# Substitutions in a nanobody designed against a Frankia PemK/MazF toxin

The target is a type II toxin-antitoxin system PemK/MazF family toxin from Frankia sp. CiP3.

Target sequence: MTPGEVLLVDLEPVTGNEQGGLRPAVVISNTGYDQLVAGRLLVVCPITSRDRELAHHVPVTRAPTHRLNRPSWVMCEQPRTISSRRVNRSLGTLTPADVDRVATVVHRLLHRG

Starting nanobody, numbered sequentially along the chain: QVQLVESGGGLVQSGDSLRLSCTASGRTSSILLTGWYRQAPGKRRELVADIDDSDNTNYADSVKGRFTISRDNTKDTVYLQMNSLKPEDTAVYYCNARLWGSRVQYWGKGTQVTVSS

Co-folded model of the target and the binder:
């Protein structure tokens, strides 16, 4: 699994305001980590179909490289480590520009502002 | 809530075809994944095929090349075309739906498929 890959995943169980249930998510963990854990773990951000007008929700650009068929936003504030067994299927890959935007927003949320 | 109604089951001979239908009602626009499962007597329920809201499909190895899953969104219906049926395909076939963000799976009552030699 590589950064920018869009997966259909099962994110249960959850607590609080975490995004749960069956939904798309984008891989943000890099290939070095994937090799380190032999593909058993991924870090993903869930995708929502609801526009909440939040700066840390990155809109997904429609592209032939992925099959998100609804308006979609990456919830960069909710990175999660998941087992690869939670992955149902691949839905393709975000554009390189969207991958960079997601990575930038996630990275910014982890630094002192 | 979503309700699922299966149809199209029956008794057929080896080599025959059947087409199963699963019609959904209720909050159907929230359905992300629809699938067919089957359960033979004394066996665990197993996935046969599923289709997501972008028409990506998966198949069990035992049915690849013989079965085709498809979707008609104008009728909120998912089909399973079963060709070259074998006695080992005999089972109750269940429709399953999973909604976006939902923890709950929705199941139909099932439809019997019996394939005689």
């Amino acid at each position: 699994m590589t950064p920018g890959e869009v997966l259909l995943v099962d994110l249960e169980p959850v607590t609080g305001n975490e995004q749960g249930g069956l939904r798309p998510a984008v891989v943000i963990s890099n290939t070095g980590y994937d090799q380190l854990v032999a593909g058993r773990l991924l870090v993903v951000c869930p995708i929502t179909s609801r526009d909440r007008e939040l700066a840390h929700h990155v809109p997904v650009t429609r592209a032939p490289t992925h099959r998100l068929n609804r308006p979609s936003w990456v919830m960069c504030e909710q990175p999660r480590t998941i087992s690869s067994r939670r992955v149902n299927r691949s839905l393709g890959t975000l554009t390189p520009a969207d991958v960079d935007r997601v990575a930038t927003v996630v990275h910014r949320l982890l630094h002192r502002g | 809530q979503v309700q699922l109604v299966e149809s199209g089951g029956g008794l057929v001979q080896s080599g025959d075809s059947l087409r199963l239908s699963c019609t959904a009602s209720g909050r159907t626009s929230s359905i992300l994944l629809t699938g067919w499962y089957r359960q033979a007597p004394g066996k665990r329920r197993e996935l046969v095929a599923d289709i997501d809201d972008s028409d990506n499909t998966n198949y069990a190895d035992s049915v690849k090349g013989r079965f085709t899953i498809s979707r008609d969104n104008t009728k909120d219906t998912v089909y399973l075309q079963m060709n070259s049926l074998k006695p080992e395909d005999t089972a109750v076939y269940y429709c399953n739906a999973r909604l976006w963000g939902s923890r709950v799976q929705y199941w139909g009552k099932g439809t019997q498929v019996t394939v005689s030699s």

All structures and binding outcomes described here were computed, not measured.

1. The paired substitutions I31V in CDR1 and G101A in CDR3 reduced predicted binding. In the parent, here the starting design, both positions used their main chain: Ile31 hydrogen-bonded to target Arg70, and Gly101 to the backbone of target Leu22. The variant could not be placed reliably on the target. Even an added methyl group may crowd a close backbone pairing, but the effects of the two substitutions could not be separated.

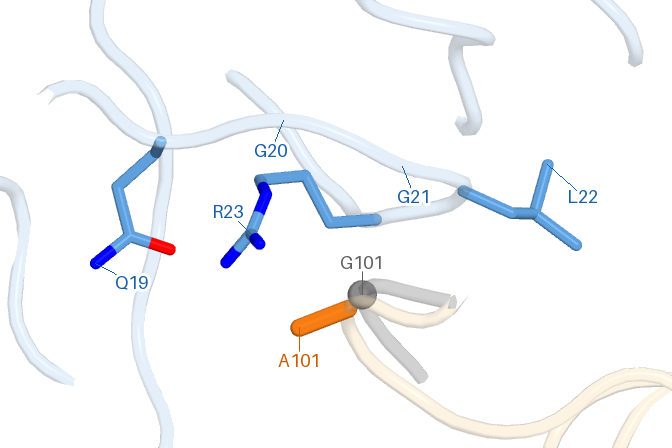
G101A near target Gly21, Leu22 and Arg23, with the old side chain in gray, the new one in orange and target residues in blue. These views use one predicted model apiece and draw its polar contacts as dashes; the description keeps to bonds found in a majority of the models.

2. L32I, in CDR1, improved predicted binding. Leu32 had packed against Leu8 and Leu22 on the target's strands, and Ile32 kept both contacts while also reaching target Pro24. Isoleucine is as hydrophobic as leucine but branches closer to the backbone, a shape that probably fitted this nonpolar patch better. This variant became the parent.

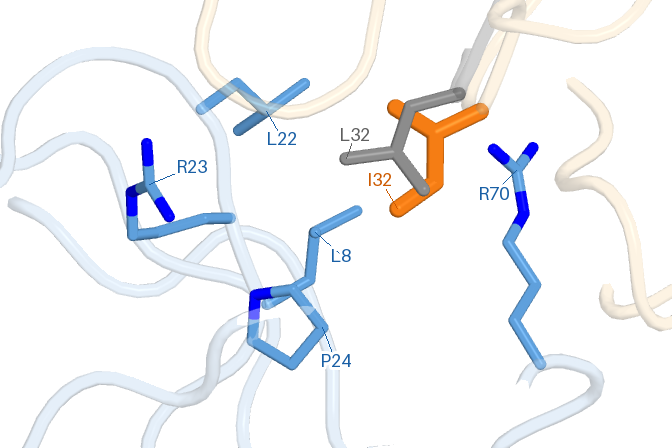
L32I with target Leu8, Leu22 and Pro24.

3. With S54Q in CDR2, predicted binding was greatly reduced. Ser54 had rested against a target loop, hydrogen-bonding to the backbone of Arg67 and to Asn69, and no dependable pose emerged with glutamine. A serine hydroxyl bonds close to its own main chain, so the longer amide may have been unable to fit the same space.

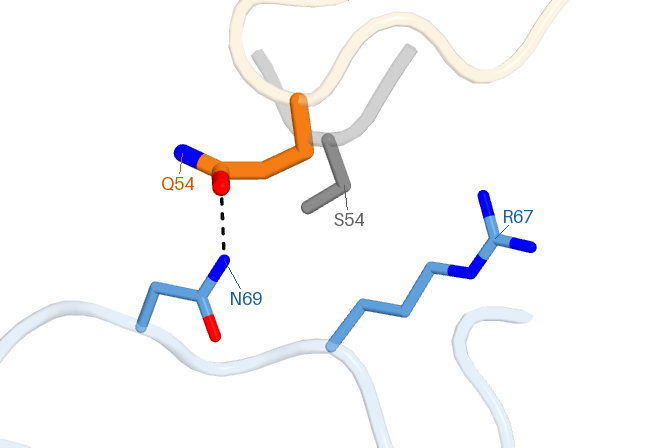
S54Q beside target Arg67 and Asn69.

4. Predicted binding was essentially unchanged by N58Q in CDR2. Asn58 only grazed target Asn88 and Arg89, and Gln58 did the same. Lengthening the amide side chain by one carbon apparently mattered little at this edge of the interface, and the parent was retained.

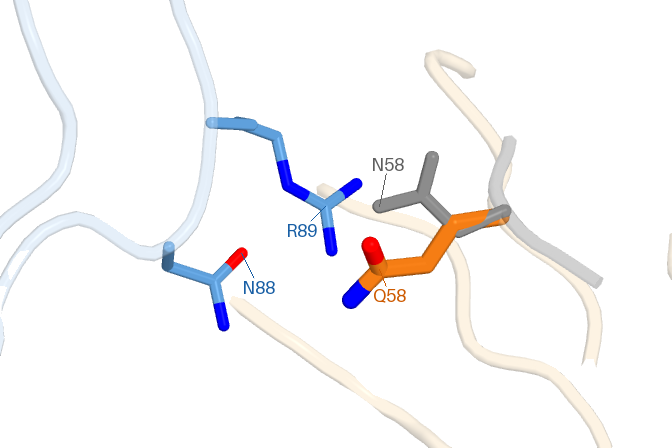
N58Q near target Asn88 and Arg89.

5. Combining S54Q with R103H in CDR3 was computed to be unfavorable. Besides altering the serine that bonded to the target's Arg67 loop, this shortened Arg103, which had packed on target Glu12, to a mostly uncharged histidine. The variant's placement was uncertain. S54Q had been harmful alone and could account for the loss, leaving the histidine's role unclear.

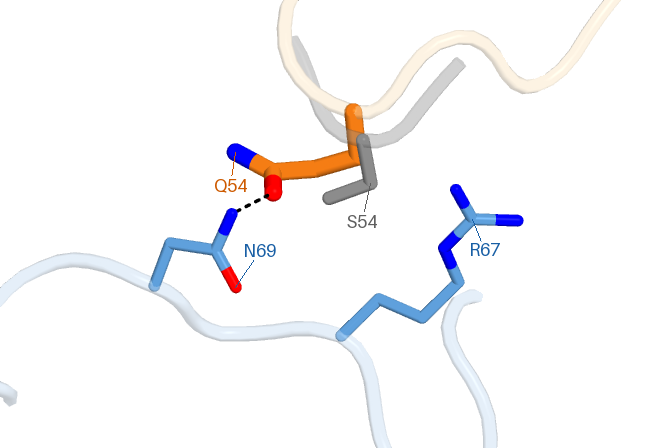
S54Q, one of this variant's substitutions, with target Arg67 and Asn69.

6. A variant carrying I31L and W100M showed reduced predicted binding. Trp100 in CDR3 had spread across target Arg23, Pro24, Ile47, Thr48, Ser49 and Arg70, while the backbone of Ile31 bonded to that same arginine. No reliable complex was obtained. A thin, flexible methionine would be expected to cover less surface than the indole ring, although Leu31 may also have contributed.

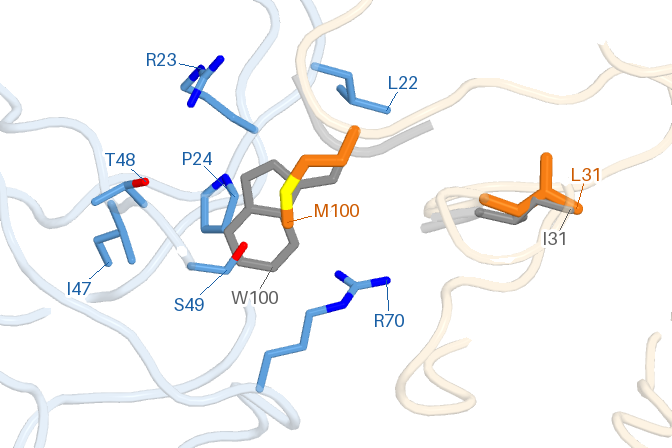
W100M and I31L with target Arg23, Pro24, Ile47, Thr48, Ser49 and Arg70.

7. D53T, in CDR2, was computed to be strongly unfavorable. Asp53 had formed a salt bridge with target Arg70 and a main-chain hydrogen bond to target Asn69. The threonine variant had no well-defined pose. Loss of the negative charge is a likely cause, though threonine's branching could also have disturbed the loop.

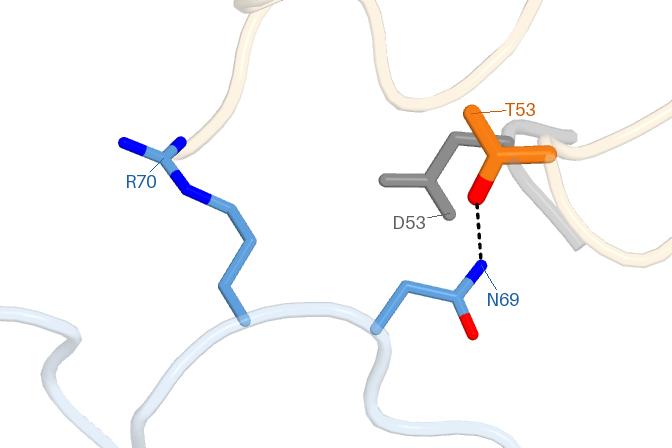
D53T next to target Asn69 and Arg70.

8. Together, N56T and G101L greatly reduced predicted binding. Asn56 in CDR2 had packed on and hydrogen-bonded to target Arg67, with its backbone bonding to target Arg89, and Gly101 had paired with the main chain of target Leu22. The model could not settle on a binding position. Both variants that put a side chain at position 101 fared poorly, which suggests limited room, but each carried a second substitution.

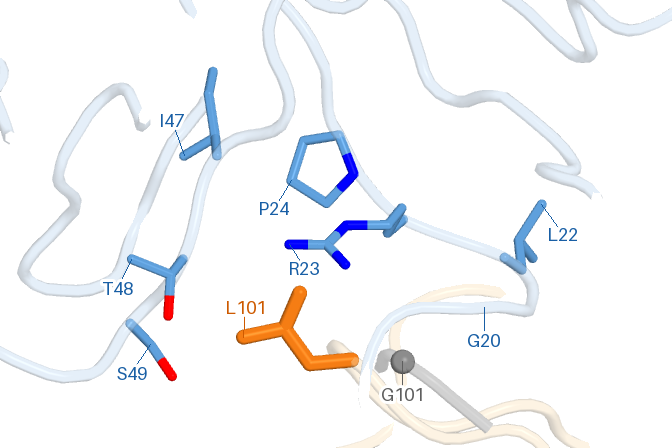
G101L among target Gly20, Leu22, Arg23 and Pro24.

9. Predicted binding fell sharply with S29H in CDR1 and D50Y in CDR2. Ser29 had bonded to target Arg70 through its backbone, and Asp50 had made a salt bridge with target Arg89. The new contacts could not be determined. Exchanging a charge partner for a bulky neutral ring is a plausible cause, but neither substitution was tested alone.

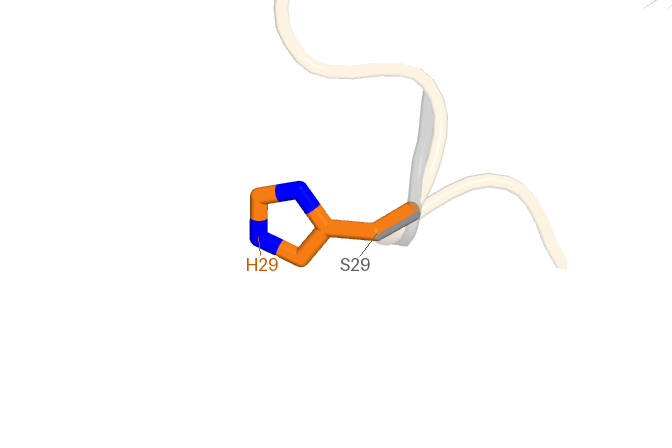
S29H, with the variant laid onto the earlier design's pose and no target residue close enough to draw.

10. The adjacent CDR3 substitutions R98W and L99R were computed to be unfavorable. Arg98 had formed a salt bridge with target Asp10 and packed on target Leu22, which Leu99 only brushed. Although the variant still had an arginine nearby, it gave no trustworthy pose. Neighboring side chains often point in different directions, so Arg99 may have been poorly placed to take over the salt bridge.

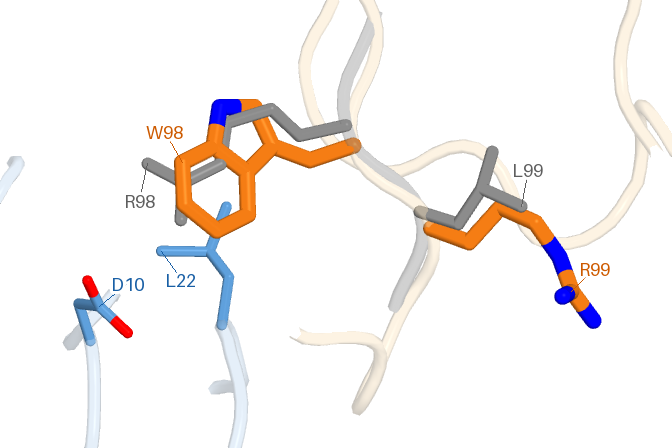
R98W and L99R with target Asp10 and Leu22.

11. S29E left predicted binding about the same. The backbone hydrogen bond from Ser29 to target Arg70 gave way to a marginal contact from Glu29, and the added carboxylate formed no salt bridge. This suggests that the bond was dispensable, and that an acid gains little merely by being near an arginine. The parent was kept.

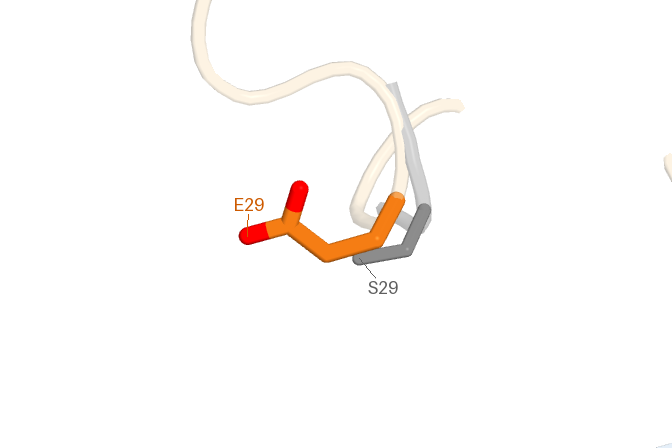
S29E, with no target residue near enough to be drawn.

12. On its own, R98N reduced predicted binding. Asparagine has neither the positive charge that paired Arg98 with target Asp10 nor the long aliphatic stem that could lie against target Leu22, and the variant's pose was unresolved. This single substitution supported a role for arginine here, without distinguishing charge from reach.

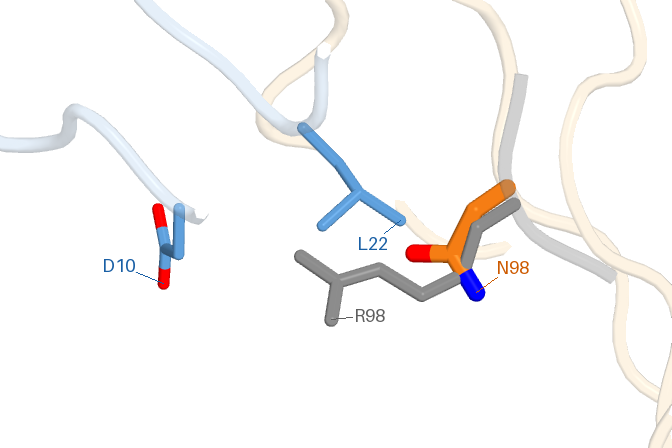
R98N near target Asp10 and Leu22.

13. Predicted binding improved when T57P and N58Q were introduced together in CDR2. Thr57 had only skimmed target Arg89 and Pro57 made no consistent target contact, but Gln58 now packed on that arginine. Elsewhere, Asn56 lost its hydrogen bond to target Arg67, and Trp100 its packing on target Arg23. Since N58Q alone had been neutral, proline may have helped by restricting the backbone and positioning the glutamine, although T57P was never tested separately. Both substitutions were carried into the new parent.

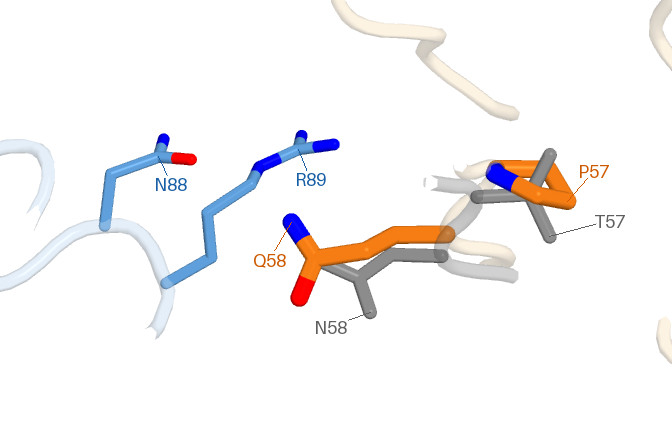
N58Q and T57P beside target Asn88 and Arg89.

14. D53E was computed to be roughly neutral. Glu53 preserved both the salt bridge to target Arg70 and the backbone bond to target Asn69, while Trp100 lost a hydrogen bond to the backbone of target Ile47. Set beside D53T, this suggested that negative charge mattered more here than exact length. The parent kept Asp53.

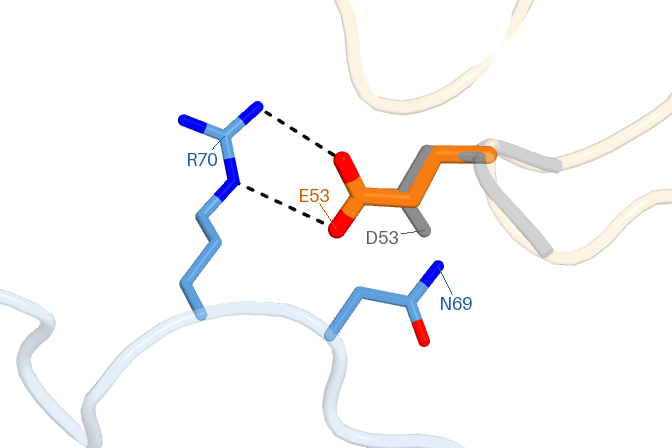
D53E with target Asn69 and Arg70.

15. With D52F in CDR2, predicted binding was greatly improved. Asp52 had packed on target Arg89 and formed a salt bridge with it, whereas Phe52 packed against target Leu8, Arg67, Arg89 and Leu91. Leucines and arginine stems offer nonpolar surface that probably suited a ring better than a carboxylate, and Asp50 remained to pair with target Arg89.

The surrounding contacts shifted as well. Leu33 reached target Leu8, Asp55 gained a salt bridge to target Arg67, and Asn56 bonded to the backbone of target Ser90. Meanwhile, Ile32 lost its packing on target Leu8 and Pro24, and Asp53 its backbone bond to target Asn69. This variant became the parent.

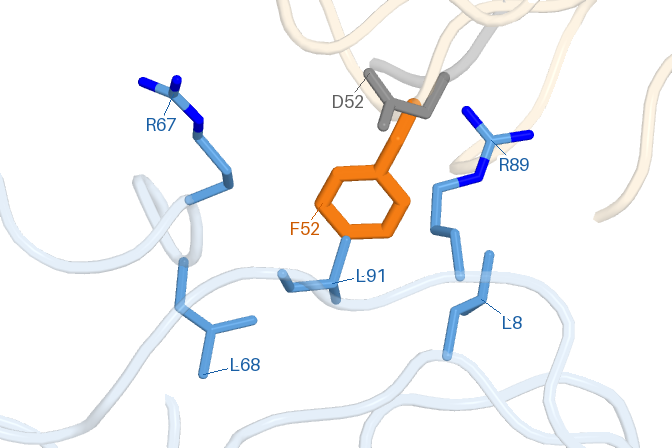
D52F among target Leu8, Arg67, Arg89 and Leu91.

16. F52L reduced predicted binding. Leu52 still packed on target Arg89 and Leu91 but no longer on Leu8 or Arg67. Ile32 returned to target Leu8 and Pro24 while leaving Leu22, and Ser54 gained a backbone bond to target Arg67. However, the Leu33 contact with target Leu8 and the Asp55 salt bridge disappeared. Hydrophobicity alone seemed insufficient, with the larger, flat ring better able to span the site.

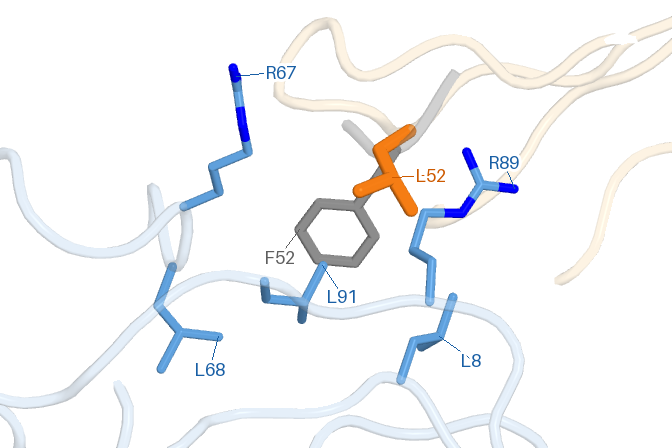
F52L with target Leu8, Arg67, Arg89 and Leu91.

17. Predicted binding was virtually unchanged with R103Y. Arg103 had packed on target Glu12; Tyr103 did so too, added packing on target Gly20 and Gly21, and hydrogen-bonded to the latter's backbone. The contacts do not explain why this brought no gain, though losing a positive charge near a glutamate may have offset them. Arg103 was retained.

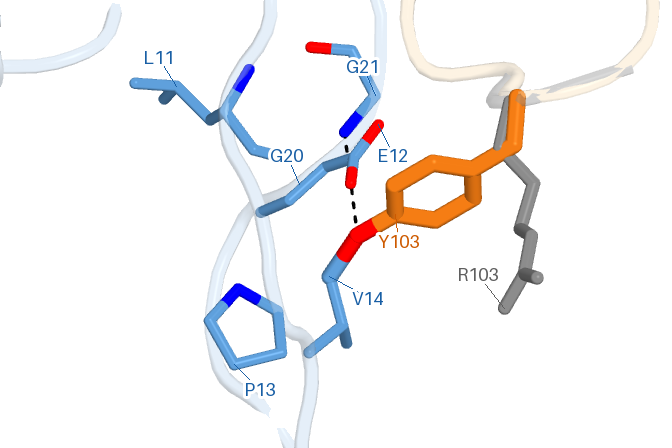
R103Y near target Glu12, Gly20 and Gly21.

18. The combination of L33E in CDR1 and P57L in CDR2 was computed to be highly unfavorable. Leu33 had packed on target Leu8 and Leu22, while Pro57 made only slight contact with target Arg89. No credible pose was found. Burying a carboxylate against leucines would be costly, and removing proline could have loosened the backbone, so either substitution might have been responsible.

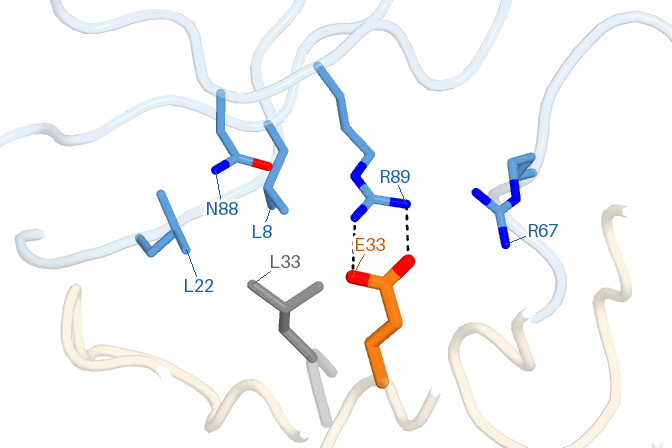
L33E with target Leu8, Leu22 and Arg89.

The best design overall carried L32I, D52F, T57P and N58Q. Its predicted binding was greatly improved over the starting nanobody, and its interface was modelled with confidence.

Final sequence: QVQLVESGGGLVQSGDSLRLSCTASGRTSSIILTGWYRQAPGKRRELVADIFDSDNPQYADSVKGRFTISRDNTKDTVYLQMNSLKPEDTAVYYCNARLWGSRVQYWGKGTQVTVSS

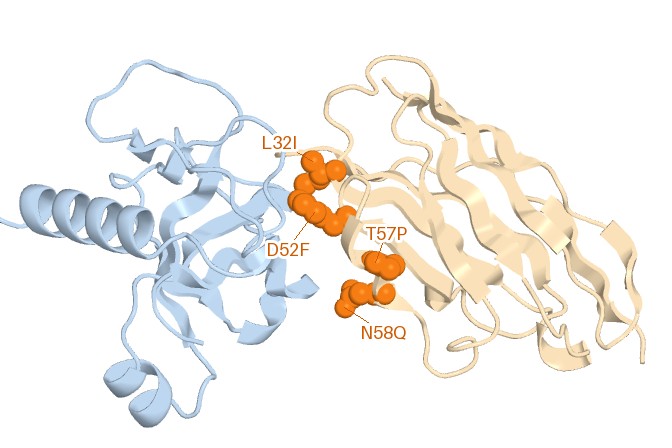
The final complex, with the target in pale blue, the binder in pale orange and the side chains that differ from the start as orange spheres.

Against this target, the predictions favored a hydrophobic center bordered by charge pairs. Phenylalanine at binder position 52 spanned target Leu8, Arg67, Arg89 and Leu91, while Ile32 and Leu33 covered the target's Leu8 and Leu22 patch. Around them, the models favored an acid at 53 for target Arg70 and arginine at 98 for target Asp10, with Asp50 and Asp55 pairing with target Arg89 and Arg67. They also favored a small serine at 54, and Pro57 together with Gln58. The broad packing of Trp100 and the backbone pairing of Gly101 appeared worth preserving, although both were changed only in double variants. Positions 29 and 103 each tolerated a substitution without benefit.

The predictions argued against glutamine at 54, against removing the charge at 53 or 98, and against a smaller side chain in place of Phe52. With less certainty, they also disfavored bulk at 101, replacing Asp50 or Trp100, and placing a charge at 33 against the target's leucines.